# Side-chain substitutions in a minibinder against a YgiT-type zinc finger protein

The starting design was a 63-residue minibinder, modelled with one of its strands lying alongside a strand of its target, a YgiT-type zinc finger protein from Enterobacteriaceae.

Target sequence, possibly a single domain of the protein: MKSVTKPCPICGEDALSFNQTNQLVNIKVKPPTIREVPSVVYVCDTHGWFSLSEQINRLVTSNDDPAAKQKLAVIVKERYVPEQDQPLALKPIESLA

Starting binder: EELLSKKIYRIKRDGIDITVTIERIRDDDREYYKVITEYEDENGEEWRLISPYPKNAAFLLFN

Structure prediction before any mutation:
Amino acid sequence: MKSVTKPCPICGEDALSFNQTNQLVNIKVKPPTIREVPSVVYVCDTHGWFSLSEQINRLVTSNDDPAAKQKLAVIVKERYVPEQDQPLALKPIESLA
Amino acid sequence: EELLSKKIYRIKRDGIDITVTIERIRDDDREYYKVITEYEDENGEEWRLISPYPKNAAFLLFN
């Protein structure tokens, strides 16, 4: 797995970015259910760590859609935590609504 | 695969208890981090998010 520098989808500043497949596992059922979510992680100095589903990443980076970027900024700010707690941002954002 | 270290964090966010486990793992010549986030959703179901991280991204978690 290799990381690269990409513009933060919210502010455009250089961010560390990498692809991953997140797994959400419901352990209360047997057999446990697994949902894989192909994701793009960003590590932005301003906005911290956040993970977007591949679909949301495409929406905010390819369409030049200011409304989508604004909605993303709100969600990321609501999830923001101090740097030592950044692992909380790992759940992929799958919807801007 | 070989577990090299394990750290467990317990965090409360918006009234929800969240456990984050960070495992440092060696697989052949490569080291990576596995971040396991566990929480109970609003319907009382327990979820585990498992996210592998490259070693260079994990530098930010430990520095």

In the binder's fourth strand, E46, R48 and I50 paired through backbone hydrogen bonds with target I27, V25 and Q23. Further along the binder, Y53, P54, A57, L60 and L61 covered a hydrophobic patch formed by target F18, V43 and W49. The first three strands faced the target's C-terminal region, from E78 to K91.

Nothing here was measured: the structures and all judgments of binding came from computation. Each mutant was made from, and compared with, the best design up to that point, called the baseline.

## 1. N56D

N56D, in the loop after the binder's fourth strand, was predicted to improve binding greatly. The asparagine had hydrogen-bonded to target S3. Aspartate kept that bond, added one to the S3 backbone and packed against the residue. Elsewhere, the backbone of binder P52 gained a hydrogen bond to target Q20. The new negative charge may have suited the target's N-terminal segment, which carries K2. This mutant became the baseline.

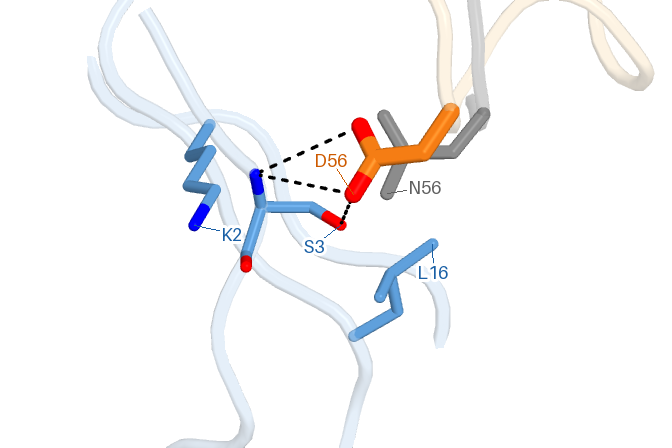
N56D, with the old side chain in gray, the new one in orange, and target K2, S3 and L16 in blue. The close-ups each come from a single predicted structure, whose polar contacts are dashed; the text follows the consensus of the predictions, so the two can differ.

## 2. A57V

In the same loop, A57V was predicted to leave binding about the same. Alanine and valine both rested against target F18, so the larger side chain found no new partner. The baseline kept alanine.

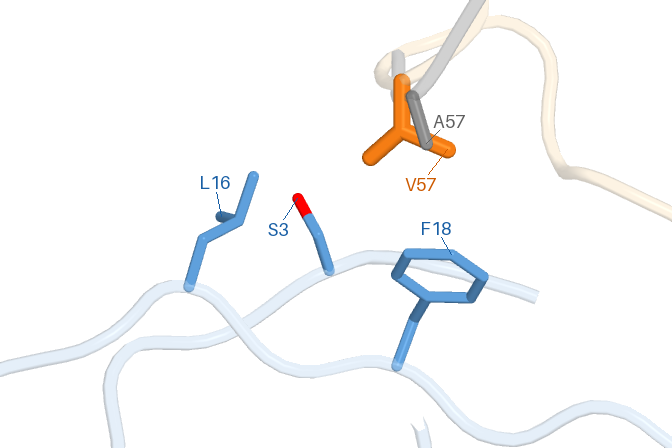
A57V beside target S3, L16 and F18.

## 3. L60P

The substitution L60P, in the binder's helix, was predicted to be harmless but no help. Leucine had lain against target F18, V43 and W49, whereas proline only grazed target Q84 and Q86. Binder F59 left target L16, and binder L61 met target Q86. The helix apparently found another arrangement, which may have offset the lost packing. Leucine was retained.

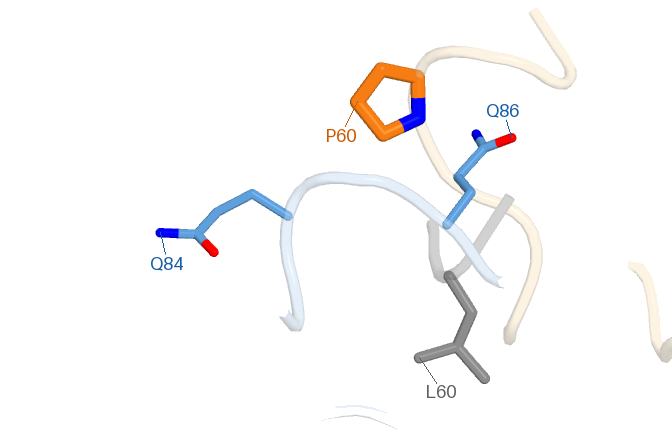
L60P near target Q84 and Q86, with the old binder superimposed on the new pose.

## 4. D56E

Lengthening the acidic loop residue with D56E was predicted to make little difference to binding. Glutamate lost the aspartate's hydrogen bonds to target S3 and scarcely reached that residue, while binder Y9 and I11 gained contacts with target P87 and Q86. Either these compensated, or charge mattered more at this position than the particular bonds. D56 stayed.

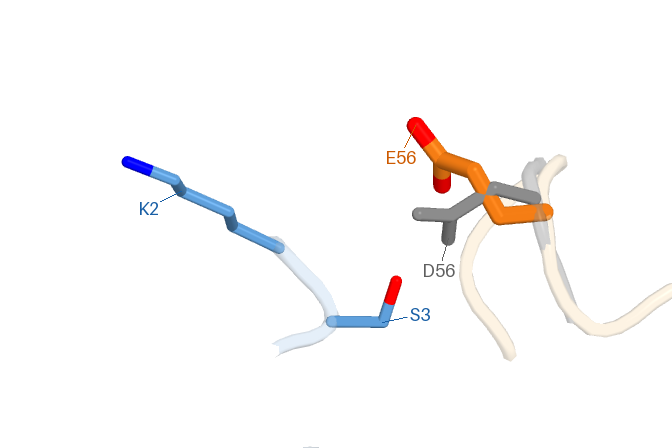
D56E with target K2 and S3.

## 5. T37Q

T37Q, in the binder's third strand, was predicted to boost binding. Threonine had only brushed target L88. The longer glutamine packed against it and hydrogen-bonded to the backbone of target L88 and A89, probably because it combined sufficient reach with an amide suited to main-chain polar groups. The substitution joined N56D in the baseline.

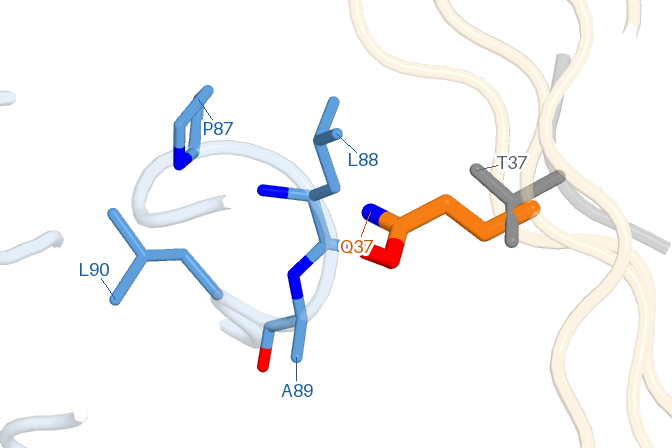
T37Q alongside target P87, L88, A89 and L90.

## 6. P52L

Near the end of the fourth strand, P52L was predicted to impair binding. The backbone hydrogen bond to target Q20 survived, but leucine leaned on target M1 where proline had packed against Q20. Among other shifts, binder R13 lost its hydrogen bond to the backbone of target R79 and its contact with target V81. Proline's rigidity may have helped to seat the binder, and it was kept.

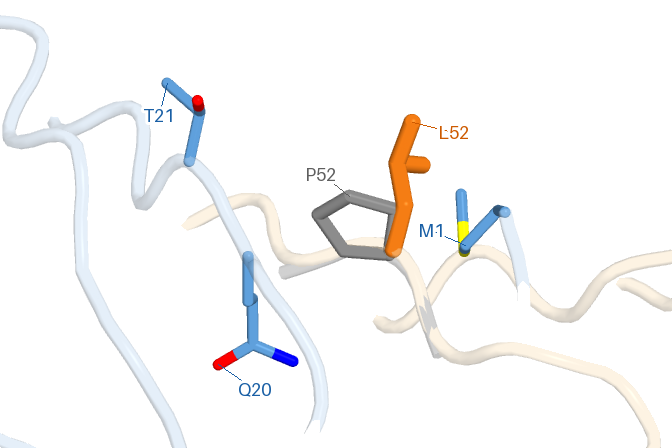
P52L with target M1, Q20 and T21.

## 7. Q37W

The third-strand substitution Q37W was predicted to diminish binding. Tryptophan spread over target P87, L88 and A89 but gave up glutamine's hydrogen bonds to the target backbone, and binder R13 lost its bond to target R79. Broader packing seemed a poor exchange for these polar interactions. The baseline was unchanged.

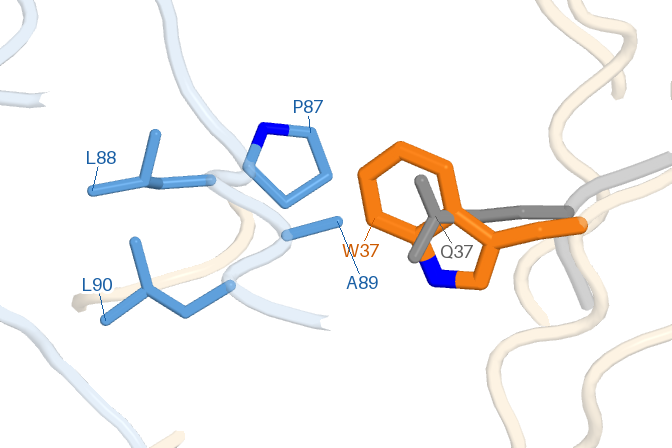
Q37W beside target P87, L88, A89 and L90.

## 8. Y53F

Y53F, at the end of the fourth strand, was predicted to be neutral for binding. Phenylalanine preserved the ring's contacts with target F18 and W49 and added target L90, while binder Q37 lost its bond to target A89. The ring appeared to serve equally well without its hydroxyl, but the substitution was not carried forward.

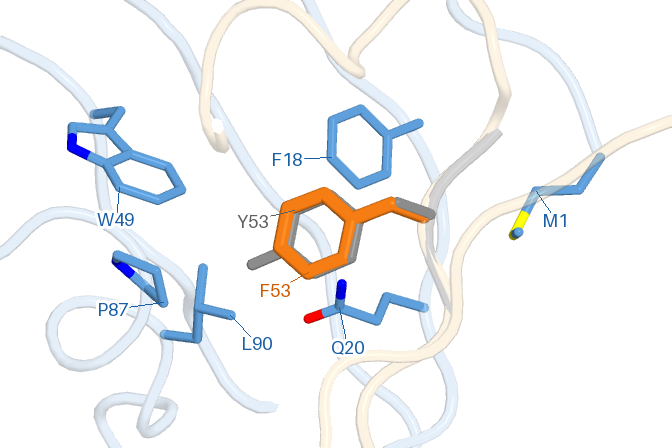
Y53F among target M1, F18, Q20, W49, P87 and L90.

## 9. I18W

In the second strand, I18W was predicted to be harmful to binding. Isoleucine had made only glancing contact with target A89. Tryptophan packed against it, and binder I11 gained contact with target Q86. These added contacts did not explain the decline, and the mutant was set aside.

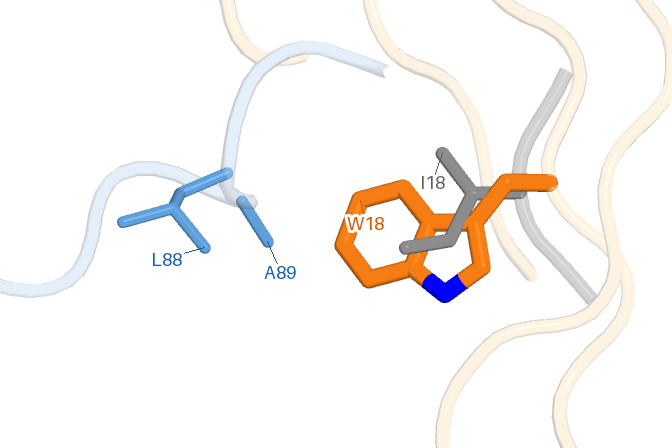
I18W next to target L88 and A89.

## 10. E45Y

E45Y, early in the fourth strand, was predicted to impair binding. Glutamate had hydrogen-bonded to target N26, which tyrosine merely skimmed. Further away, binder N63 engaged target D85, but binder R13 lost hold of target R79 and V81, and binder Q37 lost its bond to target A89. The bulky ring may have disturbed how the whole binder sat. E45 remained.

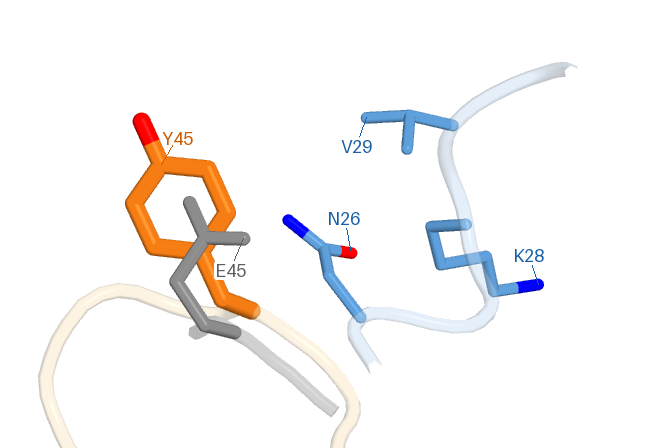
E45Y with target N26, K28 and V29.

## 11. V35A

Trimming a third-strand side chain with V35A was predicted to be harmless. Valine and alanine both lay at the fringe of target L88, so there was apparently little interaction to lose. With nothing gained, the baseline kept valine.

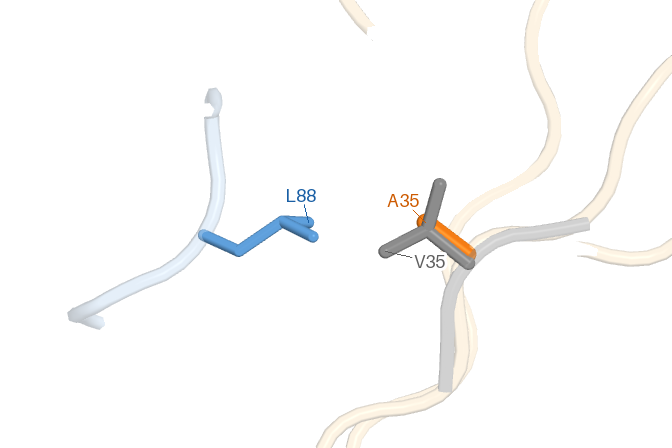
V35A near target L88.

## 12. Q37M

The mutant carrying Q37M in the third strand was predicted to show diminished binding. Methionine packed against target L88 and L90 without glutamine's hydrogen bonds to the target backbone, and the bond from binder R13 to target R79 also disappeared. Because methionine resembles glutamine in length, the result suggested that the amide mattered beyond reach alone. Q37 was kept.

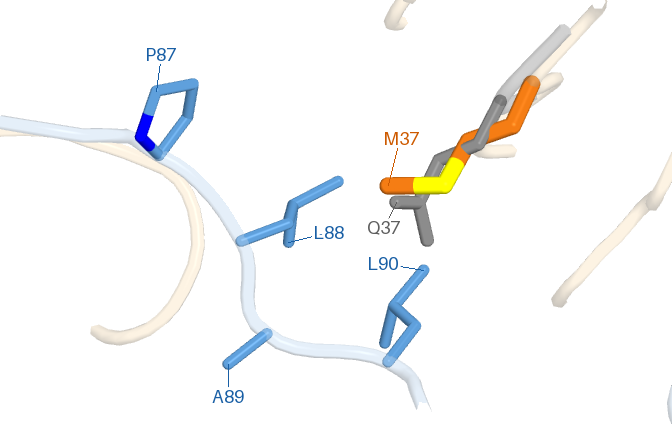
Q37M alongside target P87, L88, A89 and L90.

## 13. S51Y

S51Y, within the fourth strand, was predicted to impair binding severely. Serine had hydrogen-bonded to target N22, and tyrosine replaced that bond with packing against target Q20, N22 and L90. A small polar group probably fitted beside the paired strands better than a large ring, although the effects of bulk and of the lost bond could not be separated. Serine stayed.

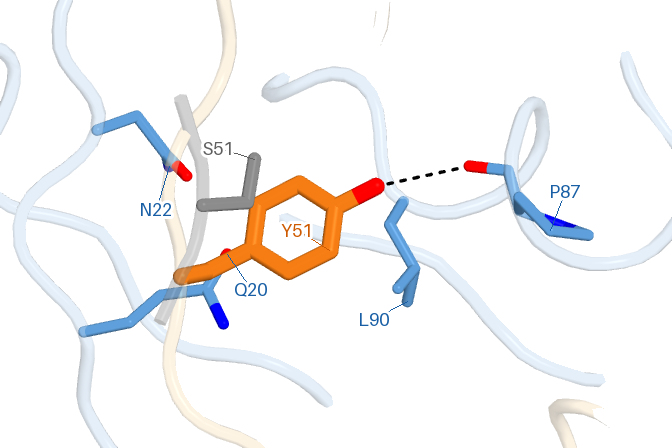
S51Y with target Q20, N22, P87 and L90.

## 14. E45N

The fourth-strand substitution E45N was predicted to have no appreciable effect on binding. Asparagine lost the hydrogen bond to target N26 and made only faint contact with target N26 and K28. Both that bond and the negative charge therefore seemed dispensable, which pointed to tyrosine's bulk or the accompanying distant losses as the trouble in E45Y. The baseline stood.

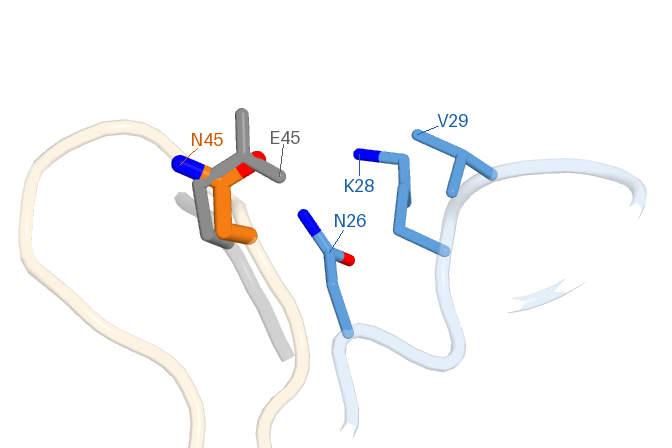
E45N beside target N26, K28 and V29.

## 15. G44P

At the start of the fourth strand, G44P was predicted to be very harmful to binding. The glycine backbone had hydrogen-bonded to target K28, but the mutant could not be placed reliably on the target, leaving its contacts unknown. Proline lacks a backbone NH and cannot adopt many conformations open to glycine, so it may have distorted the entry to the paired strand. Glycine was retained.

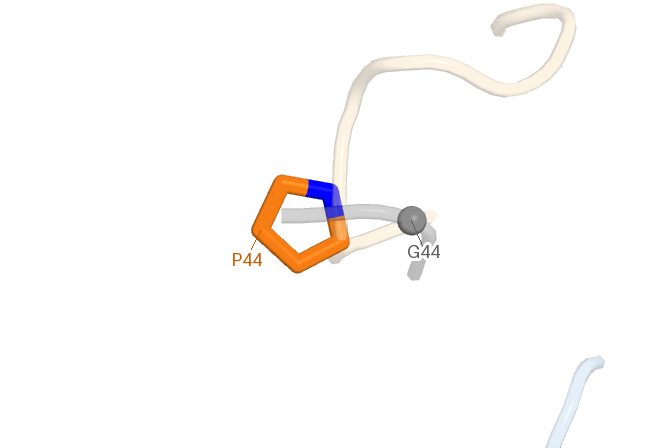
G44P, with the mutant superimposed on the earlier design's pose and no target residue near enough to draw.

## 16. L60E

L60E, in the helix, was predicted to diminish binding sharply. Leucine's packing against target F18, V43 and W49 vanished, and glutamate found no consistent partner. Binder L61 moved against target W49, but binder F59 left target L16 and binder D56 lost its bond to the backbone of target S3. Since proline had been tolerated here, the likely cause was bringing a charge to a hydrophobic patch, more than removing leucine. The substitution was dropped.

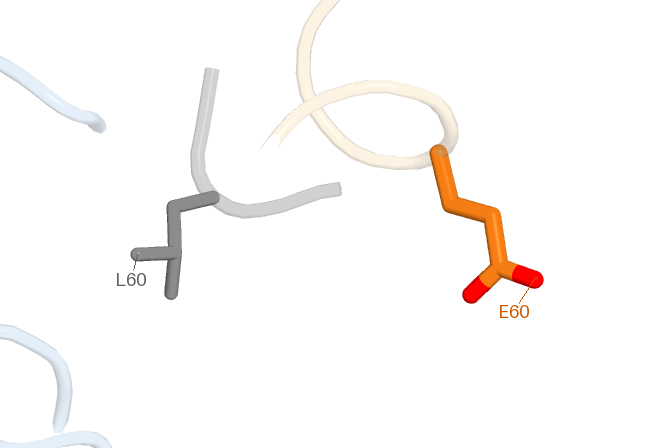
L60E, with the old binder superimposed on the new pose and no target residue near enough to draw.

## 17. V20T

In the second strand, V20T was predicted to impair binding. Valine had packed against target L88, whereas the similarly shaped threonine hardly met it, and binder R13 lost its bond to target R79. Exchanging a methyl group for a hydroxyl presumably made a poorer partner for the target's leucine. Valine was kept.

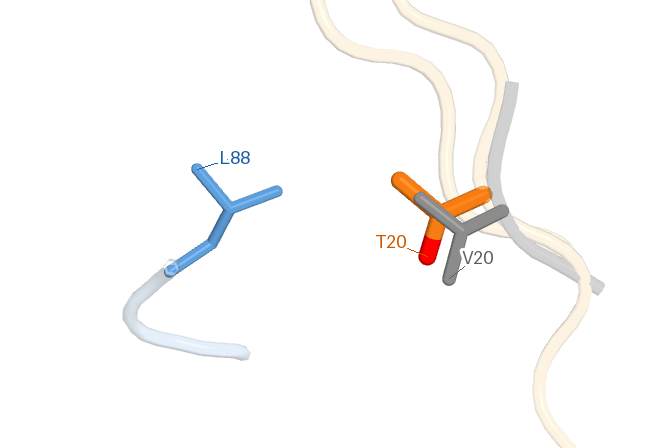
V20T next to target L88.

## The final design and what the target favored

The best design was the baseline established by mutant 5, carrying N56D and T37Q. It was predicted to bind far better than the starting design, and its interface was modelled with confidence.

Final binder: EELLSKKIYRIKRDGIDITVTIERIRDDDREYYKVIQEYEDENGEEWRLISPYPKDAAFLLFN

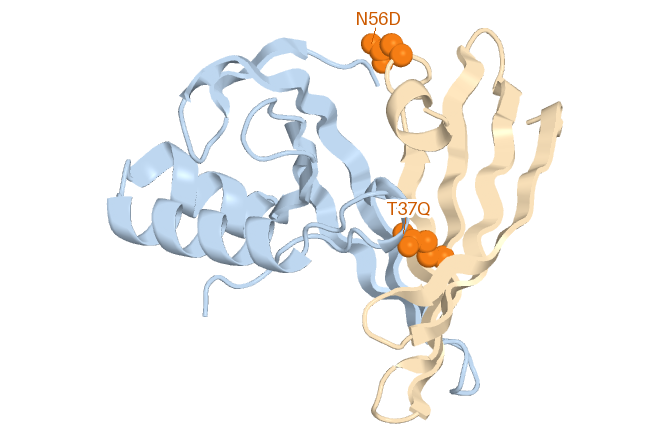
The whole final complex, with the target in pale blue, the binder in pale orange and the side chains that differ from the start as orange spheres.

The predictions favored a binder whose fourth strand paired with target Q23, V25 and I27 through the backbone of positions 46, 48 and 50. Along that strand they preferred glycine at 44, a small hydrogen-bonding side chain at 51 and proline at 52. The gains came from polar residues outside it: an acidic side chain at 56 near the target's N-terminus, where aspartate and glutamate fared alike, and glutamine at 37, reaching the backbone of target L88 and A89.

Nonpolar contacts completed the modelled interface, with valine at 20 against target L88, and tyrosine or phenylalanine at 53 and leucine at 60 over target F18 and W49. Binder positions 35, 45, 57 and 60 tolerated alanine, asparagine, valine and proline, respectively, without benefit. The bond from binder R13 to target R79 disappeared in several poorer mutants, although no substitution tested it directly.

The predictions weighed most heavily against proline at 44, tyrosine at 51 and glutamate at 60. They also disfavored large aromatic rings at 18 and 45, leucine at 52, threonine at 20, and hydrophobic replacements at 37 that traded hydrogen bonds for more packing.